Mutations in a minibinder modelled against Rhodospirillales CheY

The target is the chemotaxis protein CheY from Rhodospirillales, possibly a single domain of it. The site is a mostly helical surface formed by two stretches of the CheY chain, one around residues 11 to 24 and the other around 108 to 118. All structures and binding effects described here are inferred by computation, not observed in experiments.

Target sequence: MNVLIVEDNINFRRLLRTILTSIHVHDVMESEDGESALDLLRTYPADLVLLDWKMEPMDGLAFMHRLRQGPDSPNPTVPVIMVSGYTDAALIAQARDVGVNEFLAKPISAKSLMTRVIAVIDSPRPFVKSGRYYGPDRRRKQVPLKESERRNRS

Starting binder sequence: SITIEDLLRVFKRLVLLFDLSPETKRKAREAIKRLEEANPGDPDYPEIVSELERVQDEVIAEILSN

Folding the sequences together gives this model.
């Protein structure tokens, strides 16, 4: 399993890598921003992306637009877990609309990260295109995430 | 599914690989020892696991504050 971490904070990248290797995910690449992440995805066969939503110069929203809908996207169907300290319903809906697969609220725990990674591996969703949407199928099994439930797990 | 062994492995690696205050290290080692000495059938086992998870969250918070 090949995981790409997109996160500008070195301590957070080291933490994420340490948790992943503890559950036997040893093929891990790191990128500090969305632009270099898109570049790396051209040659790195990622099975999963952990994406810090708030980044510069390219934020998570811009990254997802380039990834899912860009004409030269290197891996338009790769599963993405969005990591964010902002968990209101509007943000979650926006993330789903641009094709984010799963959401992980900050502050993270080892358990919350491991649970999300395993969920994406064990229950992959097929991709669909509907109007301007291009992303994982969300029509019959998607339940809006409750903000309090996500925060109470951390 | 996440096992207790997975949680212990993560926690031990966090304590080993990151610079933590001596107080945080002692608290983490105590939580690990308490869980390792516990029997899964004991009535307080869920509380022992919950305490380990709580201390692990404290360790992560310290890592990210540096």
């Amino acid at each position: 399993m090949n995981v790409l971490i997109v996160e500008d904070n070195i301590n957070f990248r080291r933490l994420l890598r340490t948790i992943l290797t503890s559950i036997h995910v040893h093929d891990v690449m790191e990128s500090e921003d969305g632009e270099s992440a898109l570049d790396l995805l051209r040659t790195y066969p990622a099975d999963l992306v952990l994406l810090d939503w708030k980044m510069e110069p390219m934020d998570g929203l811009a990254f997802m637009h380039r990834l899912r809908q860009g004409p030269d996207s290197p891996n338009p169907t790769v599963p993405v877990i969005m990591v964010s300290g902002y968990t209101d319903a509007a943000l979650i809906a926006q993330a789903r609309d641009v094709g984010v697969n799963e959401f992980l609220a900050k502050p993270i725990s080892a358990k919350s990260l491991m649970t999300r990674v395993i969920a994406v591996i064990d229950s992959p969703r097929p991709f669909v295109k509907s109007g301007r949407y291009y992303g994982p199928d969300r029509r019959r099994k998607q339940v809006p995430l409750k903000e309090s439930e996500r925060r109470n797990r951390s | 599914s996440i096992t207790i062994e997975d949680l212990l492995r993560v926690f031990k690696r966090l304590v080993l690989l990151f610079d933590l205050s001596p107080e945080t290290k002692r608290k983490a080692r105590e939580a690990i020892k308490r869980l390792e000495e516990a029997n899964p059938g004991d009535p307080d086992y869920p509380e022992i696991v919950s305490e380990l998870e709580r201390v692990q969250d404290e360790v992560i918070a310290e890592i990210l504050s540096n």

The 66-residue binder meets the site mainly through its first and third helices. Each candidate is compared with its parent, the highest-ranked design up to that point. Target residues are labelled CheY, and all others belong to the binder.

1. Val10 to Leu, Arg13 to His, Leu14 to Gln and Asp57 to Thr are together strongly disfavored by the calculation. In the parent, the first three sit in helix 1: Val10 rests against CheY Ser22, Ala110 and Met114, Arg13 hydrogen-bonds to CheY Thr21, and Leu14 meets CheY Thr18. The candidate cannot be docked reliably, so its contacts are unknown and no single mutation can be blamed.

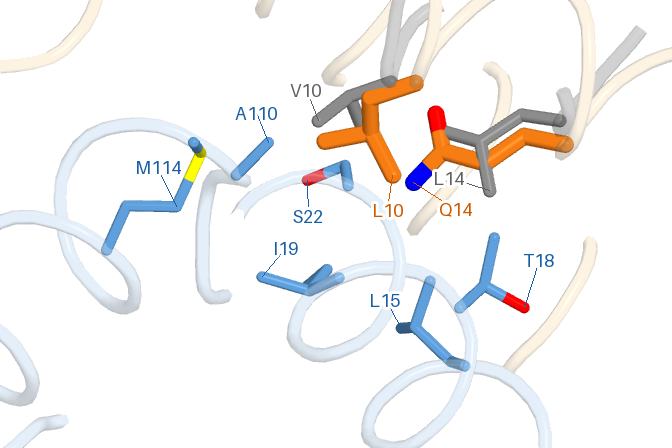
Val10 to Leu and Leu14 to Gln near CheY Leu15, Thr18, Ser22 and Met114, with old side chains gray, new ones orange and target residues blue. Throughout, dashed lines are the polar contacts of just the one model drawn; the description keeps to bonds found in a majority of the models.

2. Leu14 to Glu alone ranks far worse. The side chain shifts from CheY Thr18 to CheY Leu15, and Asp6 loses its contact with CheY Ile23. Placing a carboxylate against a leucine probably costs hydration without supplying a charged partner. The starting design remains the parent.

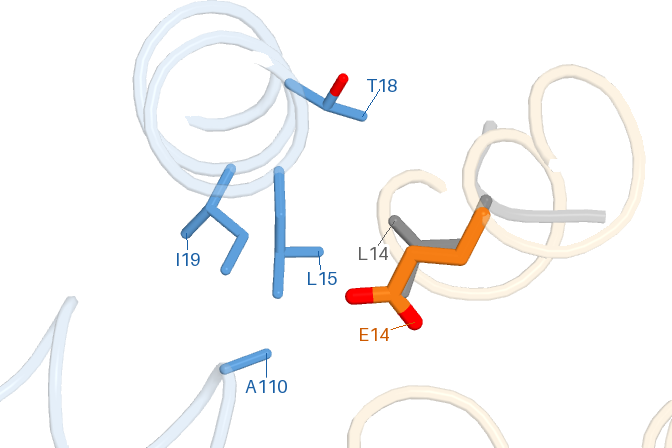
Leu14 to Glu near CheY Leu15, Thr18 and Ile19.

3. Gln56 to Val, in helix 3, is predicted to destabilize the complex greatly. Both side chains only graze CheY Ala110, so the contacts do not explain the loss. Valine's branched side chain suits helices less well than glutamine's and may contribute.

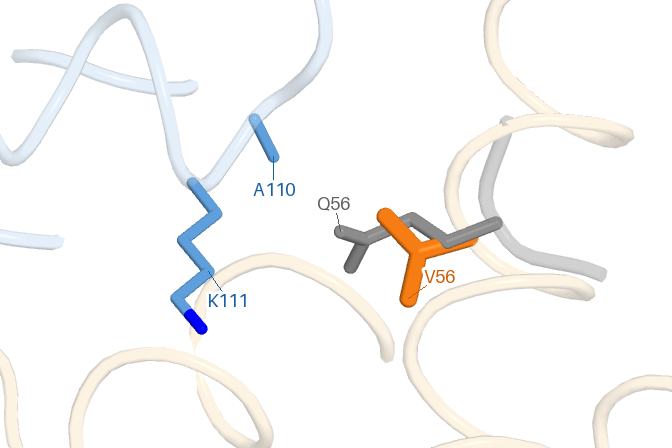
Gln56 to Val near CheY Ala110 and Lys111.

4. With Leu14 to Met, the modelled interface improves. The residue exchanges its contact with CheY Thr18 for contacts with CheY Leu15 and Ile19, while Val10 gains CheY Ile19 and gives up CheY Met114. A flexible, nonpolar chain plausibly fits this hydrophobic patch well. This candidate becomes the parent.

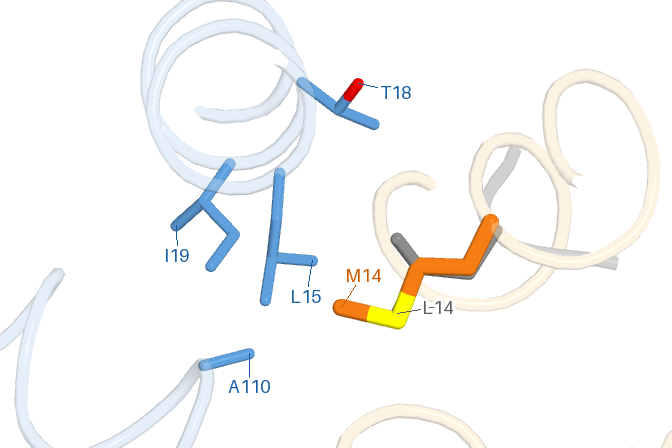
Leu14 to Met near CheY Leu15, Thr18 and Ile19.

5. Glu53 to Asp, in helix 3, ranks worse. Glutamate forms a salt bridge with CheY Lys111, whereas aspartate, one carbon shorter, makes no lasting target contact. New contacts from Leu7 to CheY Lys111 and from Gln56 to the backbone of CheY Ala110 apparently do not compensate in this parent.

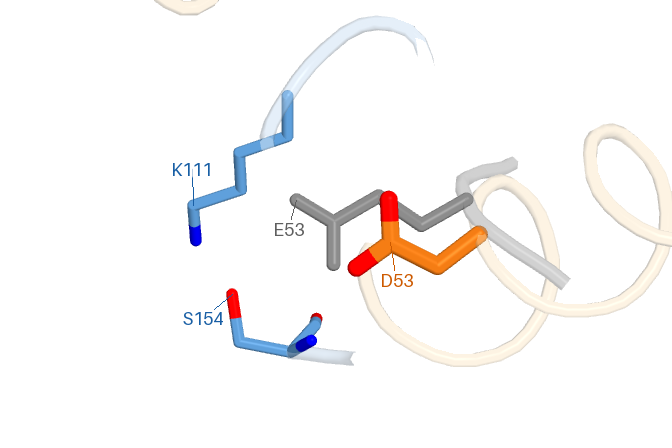
Glu53 to Asp near CheY Lys111.

6. Ile2 to Val, in the N-terminal loop, is favored by the calculation. Valine keeps the contacts with CheY Met114 and Thr115 but releases CheY Lys111. Leu7 now meets that lysine, and Val10 regains CheY Met114, suggesting that the smaller side chain lets helix 1 settle more closely. The mutation is carried forward.

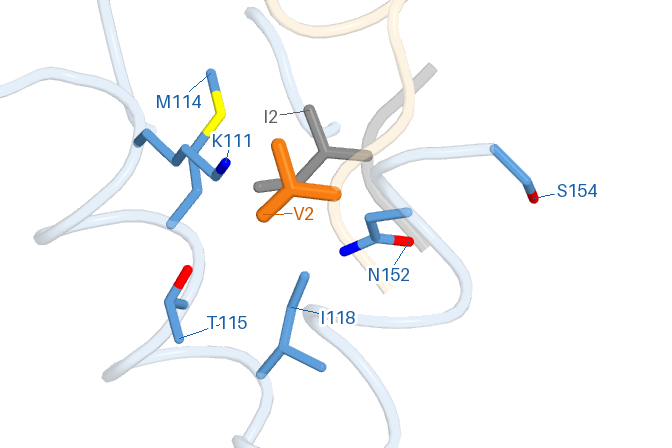
Ile2 to Val near CheY Lys111, Met114 and Thr115.

7. Val10 to Ala, Leu17 to Glu, Ala31 to Ile and Gln56 to Glu are jointly predicted to stabilize the complex, and the candidate becomes the parent. Ala10 only brushes the surface that valine covered. In helix 1, Glu17 keeps the backbone hydrogen bond to CheY Arg14 and adds a hydrogen bond to CheY Thr18. Glu56 bonds to the backbone of CheY Ala110, while position 31, in helix 2, stays clear of the target. The new polar contacts may outweigh several losses, including the salt bridge from Glu53 to CheY Lys111, but the mutations cannot be credited separately.

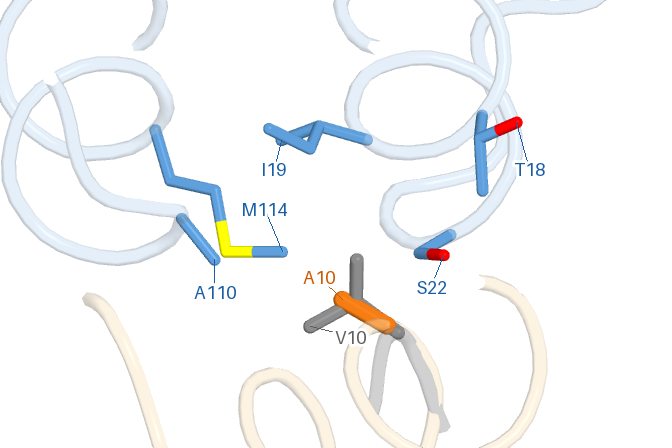
Val10 to Ala near CheY Ile19, Ser22, Ala110 and Met114.

8. The combination of Ser1 to Gly, Arg13 to Leu, Glu56 to Lys and Asp57 to Gln ranks far worse and yields no trustworthy binding arrangement. In the parent, Arg13 bonds to CheY Thr21 and Glu56 to the backbone of CheY Ala110; the other two positions contribute little contact. Reversing the charge at position 56, close to CheY Lys111, is one possible cause.

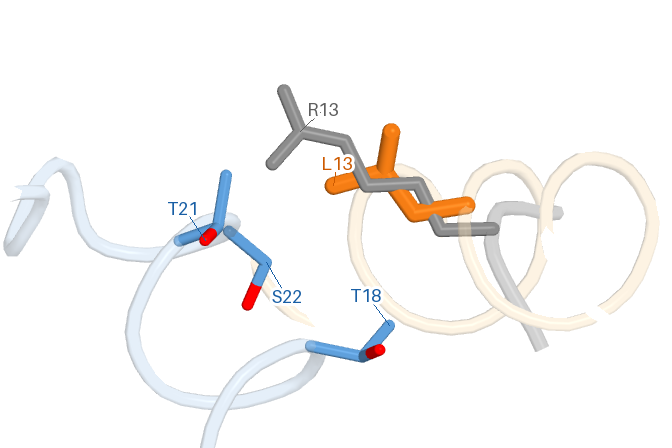
Arg13 to Leu near CheY Thr18, Thr21 and Ser22.

9. Asp6 to Met, Ala28 to Gly, Arg34 to Lys and Asp57 to Ala leave the ranking essentially unchanged, and the parent is kept. In helix 1, Met6 lies against CheY Ile23 and Met114 just as aspartate does, so greater hydrophobicity brings no evident gain. The other three positions, in helices 2 and 3, stay out of the interface.

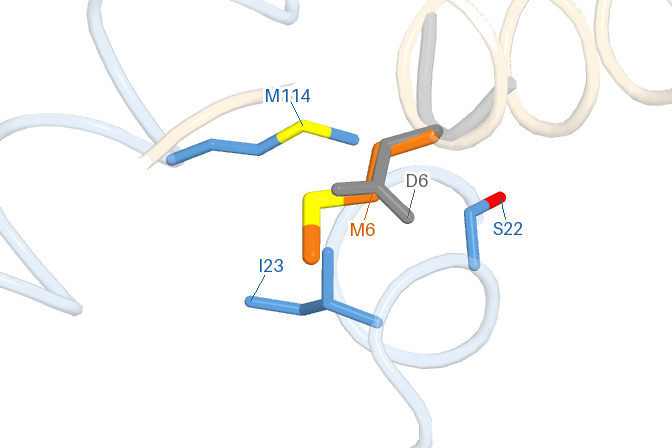
Asp6 to Met near CheY Ser22, Ile23 and Met114.

10. When Met14 is mutated to Trp, the modelled interface deteriorates. Tryptophan retains CheY Leu15 and Ile19, reaches CheY Ala110 and hydrogen-bonds to CheY Thr18. However, Glu17 loses its own bond to that threonine, and Phe18 loses CheY Leu15. The bulky ring appears to gain contacts at its neighbors' expense.

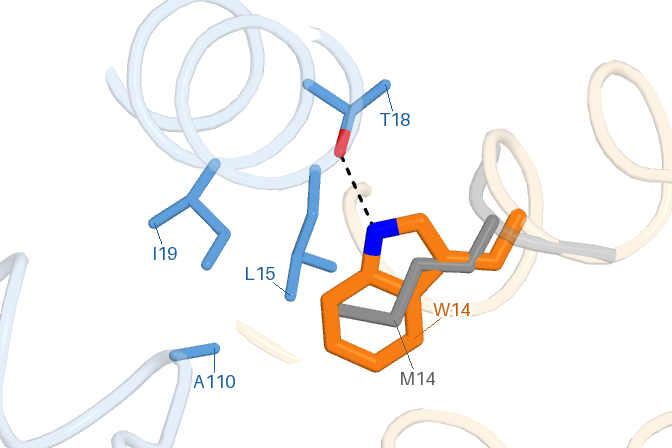
Met14 to Trp near CheY Leu15, Thr18, Ile19 and Ala110.

11. Asp57 to Asn makes no appreciable difference to the calculation and is not retained. Neither side chain at this helix 3 position holds a target contact, which is consistent with its charge being dispensable.

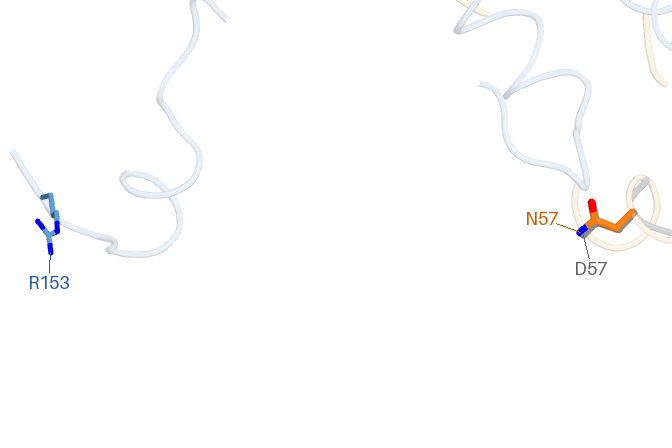
Asp57 to Asn with CheY Arg153.

12. Asp6 to Met, Arg13 to Lys, Lys25 to Ile and Arg34 to Lys together rank about level with the parent, which is kept. Met6 contacts CheY Met114 but no longer CheY Ile23, and Lys13 rests on CheY Ser22 without arginine's hydrogen bonds to CheY Thr21. The helix 2 positions remain away from the target. Either the lost bonds matter little or the changes offset one another.

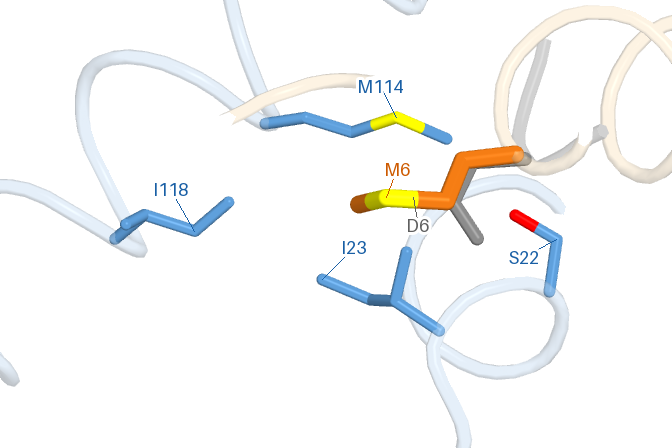
Asp6 to Met near CheY Ile23, Met114 and Ile118.

13. Arg13 to Ser alone is neutral in the calculation and is not carried forward. Serine gives up the hydrogen bonds and packing with CheY Thr21 and makes only glancing contact with CheY Thr18. Arginine's bonds therefore seem to add little net stability, perhaps because water can replace them.

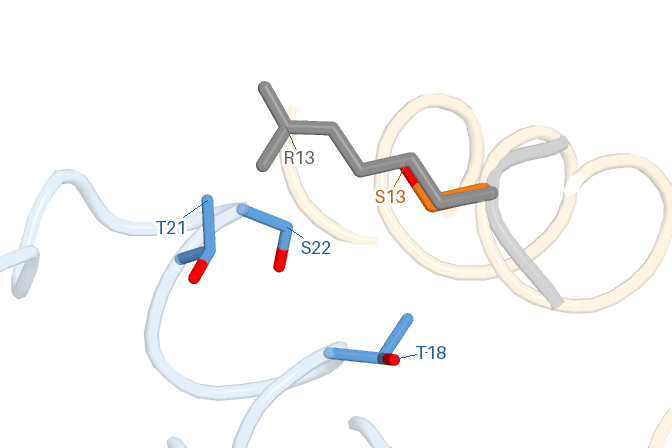
Arg13 to Ser near CheY Thr18, Thr21 and Ser22.

14. Ala10 to Val, Phe11 to Leu, Arg13 to Leu and Glu37 to Gly produce no clear change in rank, so the parent stands. Val10 again covers CheY Ile19, Ser22, Ala110 and Met114, Leu13 lies along CheY Thr18, Thr21 and Ser22, and positions 11 and 37 stay off the target. The Glu53 salt bridge returns, but Met14 loses CheY Ile19 and Glu56 loses its backbone partner. Because Leu13 is tolerated here, it is unlikely to explain candidate 8 alone.

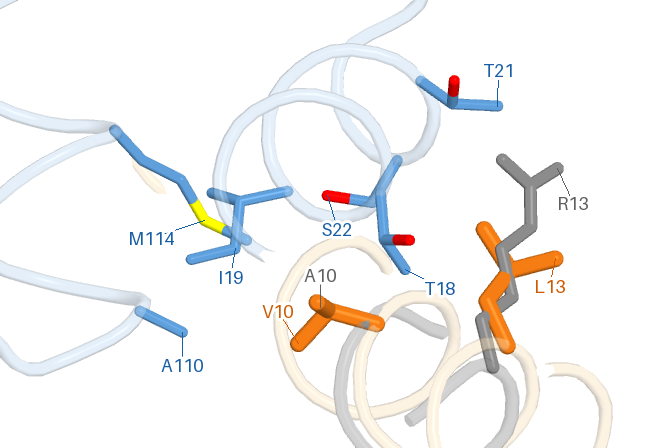
Ala10 to Val and Arg13 to Leu near CheY Ile19, Thr21, Ser22 and Met114.

15. Asp6 to His, Arg13 to Asn, Ile60 to Pro and Asn66 to Ala are predicted to destabilize the complex severely. His6 keeps the parent's contacts, Asn13 bonds to CheY Ser22, and the terminal residue still skims CheY Asn11. Pro60 loosens isoleucine's contact with CheY Leu15, while Met14 loses CheY Ile19 and Glu17 loses CheY Thr18. Proline, which interrupts backbone hydrogen bonding within helix 3, is the likeliest cause, although it is not tested alone.

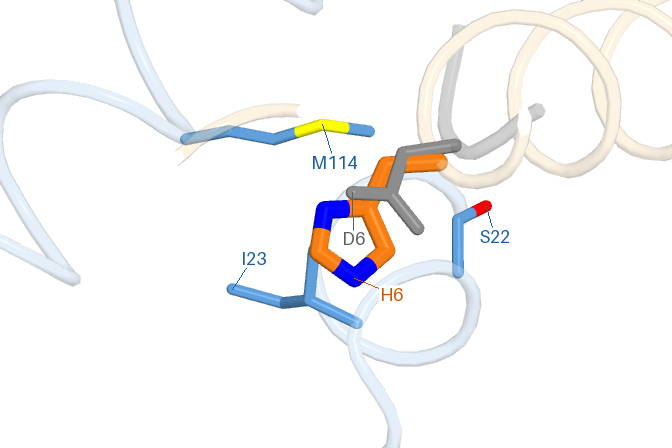
Asp6 to His near CheY Ser22, Ile23 and Met114.

16. Met14 to Leu, a reversion, ranks about the same, and methionine is kept. Leucine meets CheY Leu15 and Thr18 instead of CheY Leu15 and Ile19, and Arg13 loses its bonds to CheY Thr21. The advantage of methionine in candidate 4 thus seems to depend on the surrounding residues.

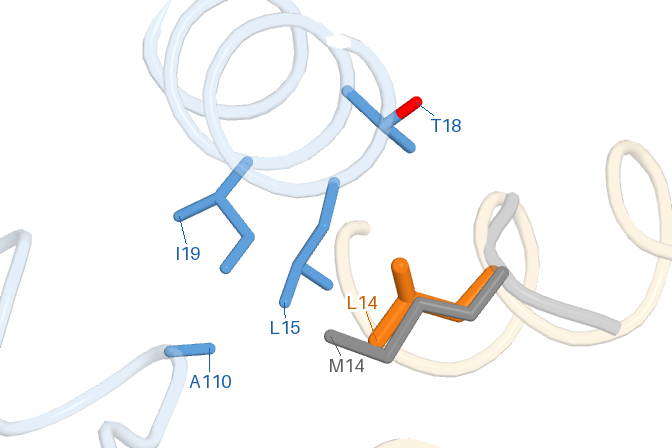
Met14 to Leu near CheY Leu15, Thr18 and Ile19.

17. The calculation heavily disfavors Asp6 to Gly, Phe18 to Met, Glu56 to His and Ile63 to Phe in combination, and the binder's placement becomes uncertain. All four positions touch the target in the parent, including Phe18 at CheY Arg14 and Leu15, and Ile63 through a backbone hydrogen bond to CheY Asn11. Glycine may also weaken helix 1, but the effects cannot be separated.

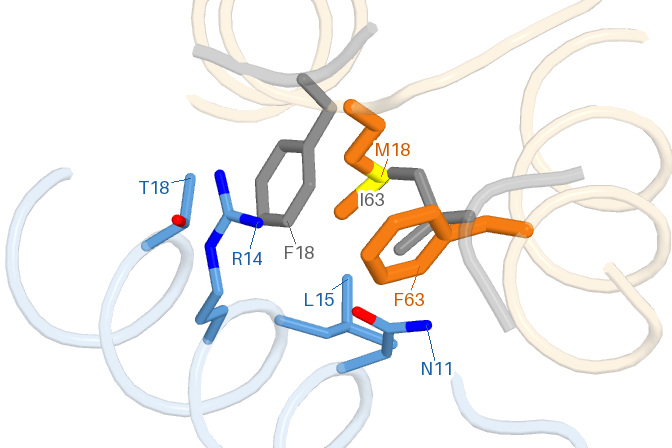
Phe18 to Met and Ile63 to Phe near CheY Asn11, Arg14 and Leu15.

18. With Arg13 to Met, the modelled interface neither improves nor deteriorates appreciably, and the parent is retained. Nonpolar contact with CheY Thr18, Thr21 and Ser22 replaces the hydrogen bonds to CheY Thr21. Together with the serine result, this suggests a permissive position.

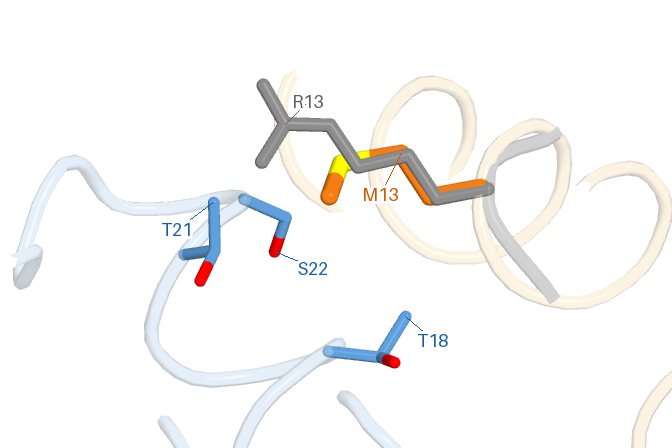
Arg13 to Met near CheY Thr18, Thr21 and Ser22.

19. Phe18 to Lys, in the loop after helix 1, ranks worse. Phenylalanine lies against CheY Arg14 and Leu15, whereas lysine loses that packing and brings a positive charge close to the arginine. Glu17 also loses its backbone hydrogen bond to CheY Arg14. Charge repulsion and lost nonpolar contact probably both contribute.

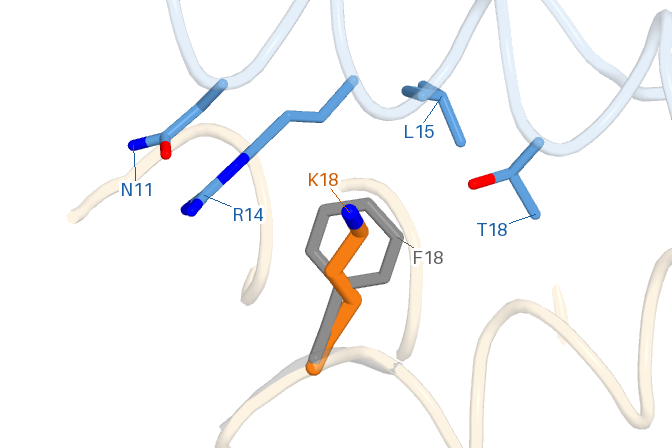
Phe18 to Lys near CheY Arg14 and Leu15.

The best design overall is candidate 7, which ranks far better than the start and has a confidently predicted interface. It carries Ile2 to Val, Val10 to Ala, Leu14 to Met, Leu17 to Glu, Ala31 to Ile and Gln56 to Glu.

Final binder sequence: SVTIEDLLRAFKRMVLEFDLSPETKRKAREIIKRLEEANPGDPDYPEIVSELERVEDEVIAEILSN

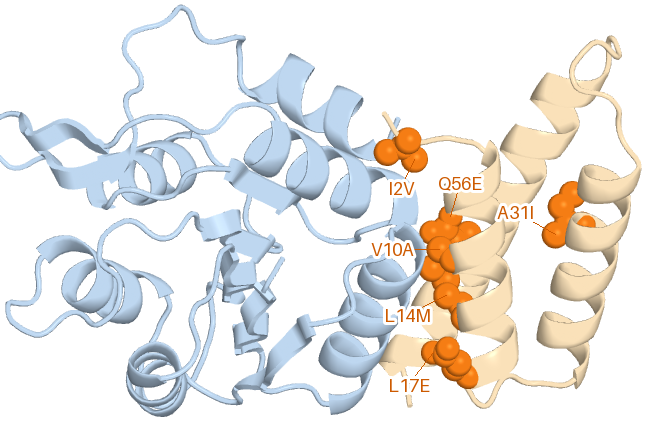
The final complex, with CheY pale blue, the binder pale orange and side chains that differ from the start shown as orange spheres.

The predictions favor nonpolar cover for CheY Phe12, Leu15 and Ile19, supplied by binder positions 14, 18, 60 and 64. Position 14 suits methionine or leucine, and position 18 does better with phenylalanine than lysine. At the other end of the site, valine is preferred to isoleucine at position 2 beside CheY Met114, and Leu7 covers CheY Ala110 and Lys111. Glutamates at 17 and 56 provide hydrogen bonds to CheY Thr18 and the backbone of CheY Ala110, although their benefit is seen only in combination with other mutations. Glutamate is preferred to aspartate at 53, even though its salt bridge is absent from the final model. Positions 13 and 57 are tolerant, and alanine and valine both appear acceptable at 10.

The predictions argue against a carboxylate or a bulky ring at 14, a positive charge at 18 beside CheY Arg14, valine at 56 and, less certainly, proline within helix 3. They favor side chains that fit without displacing their neighbors over those that simply add contacts.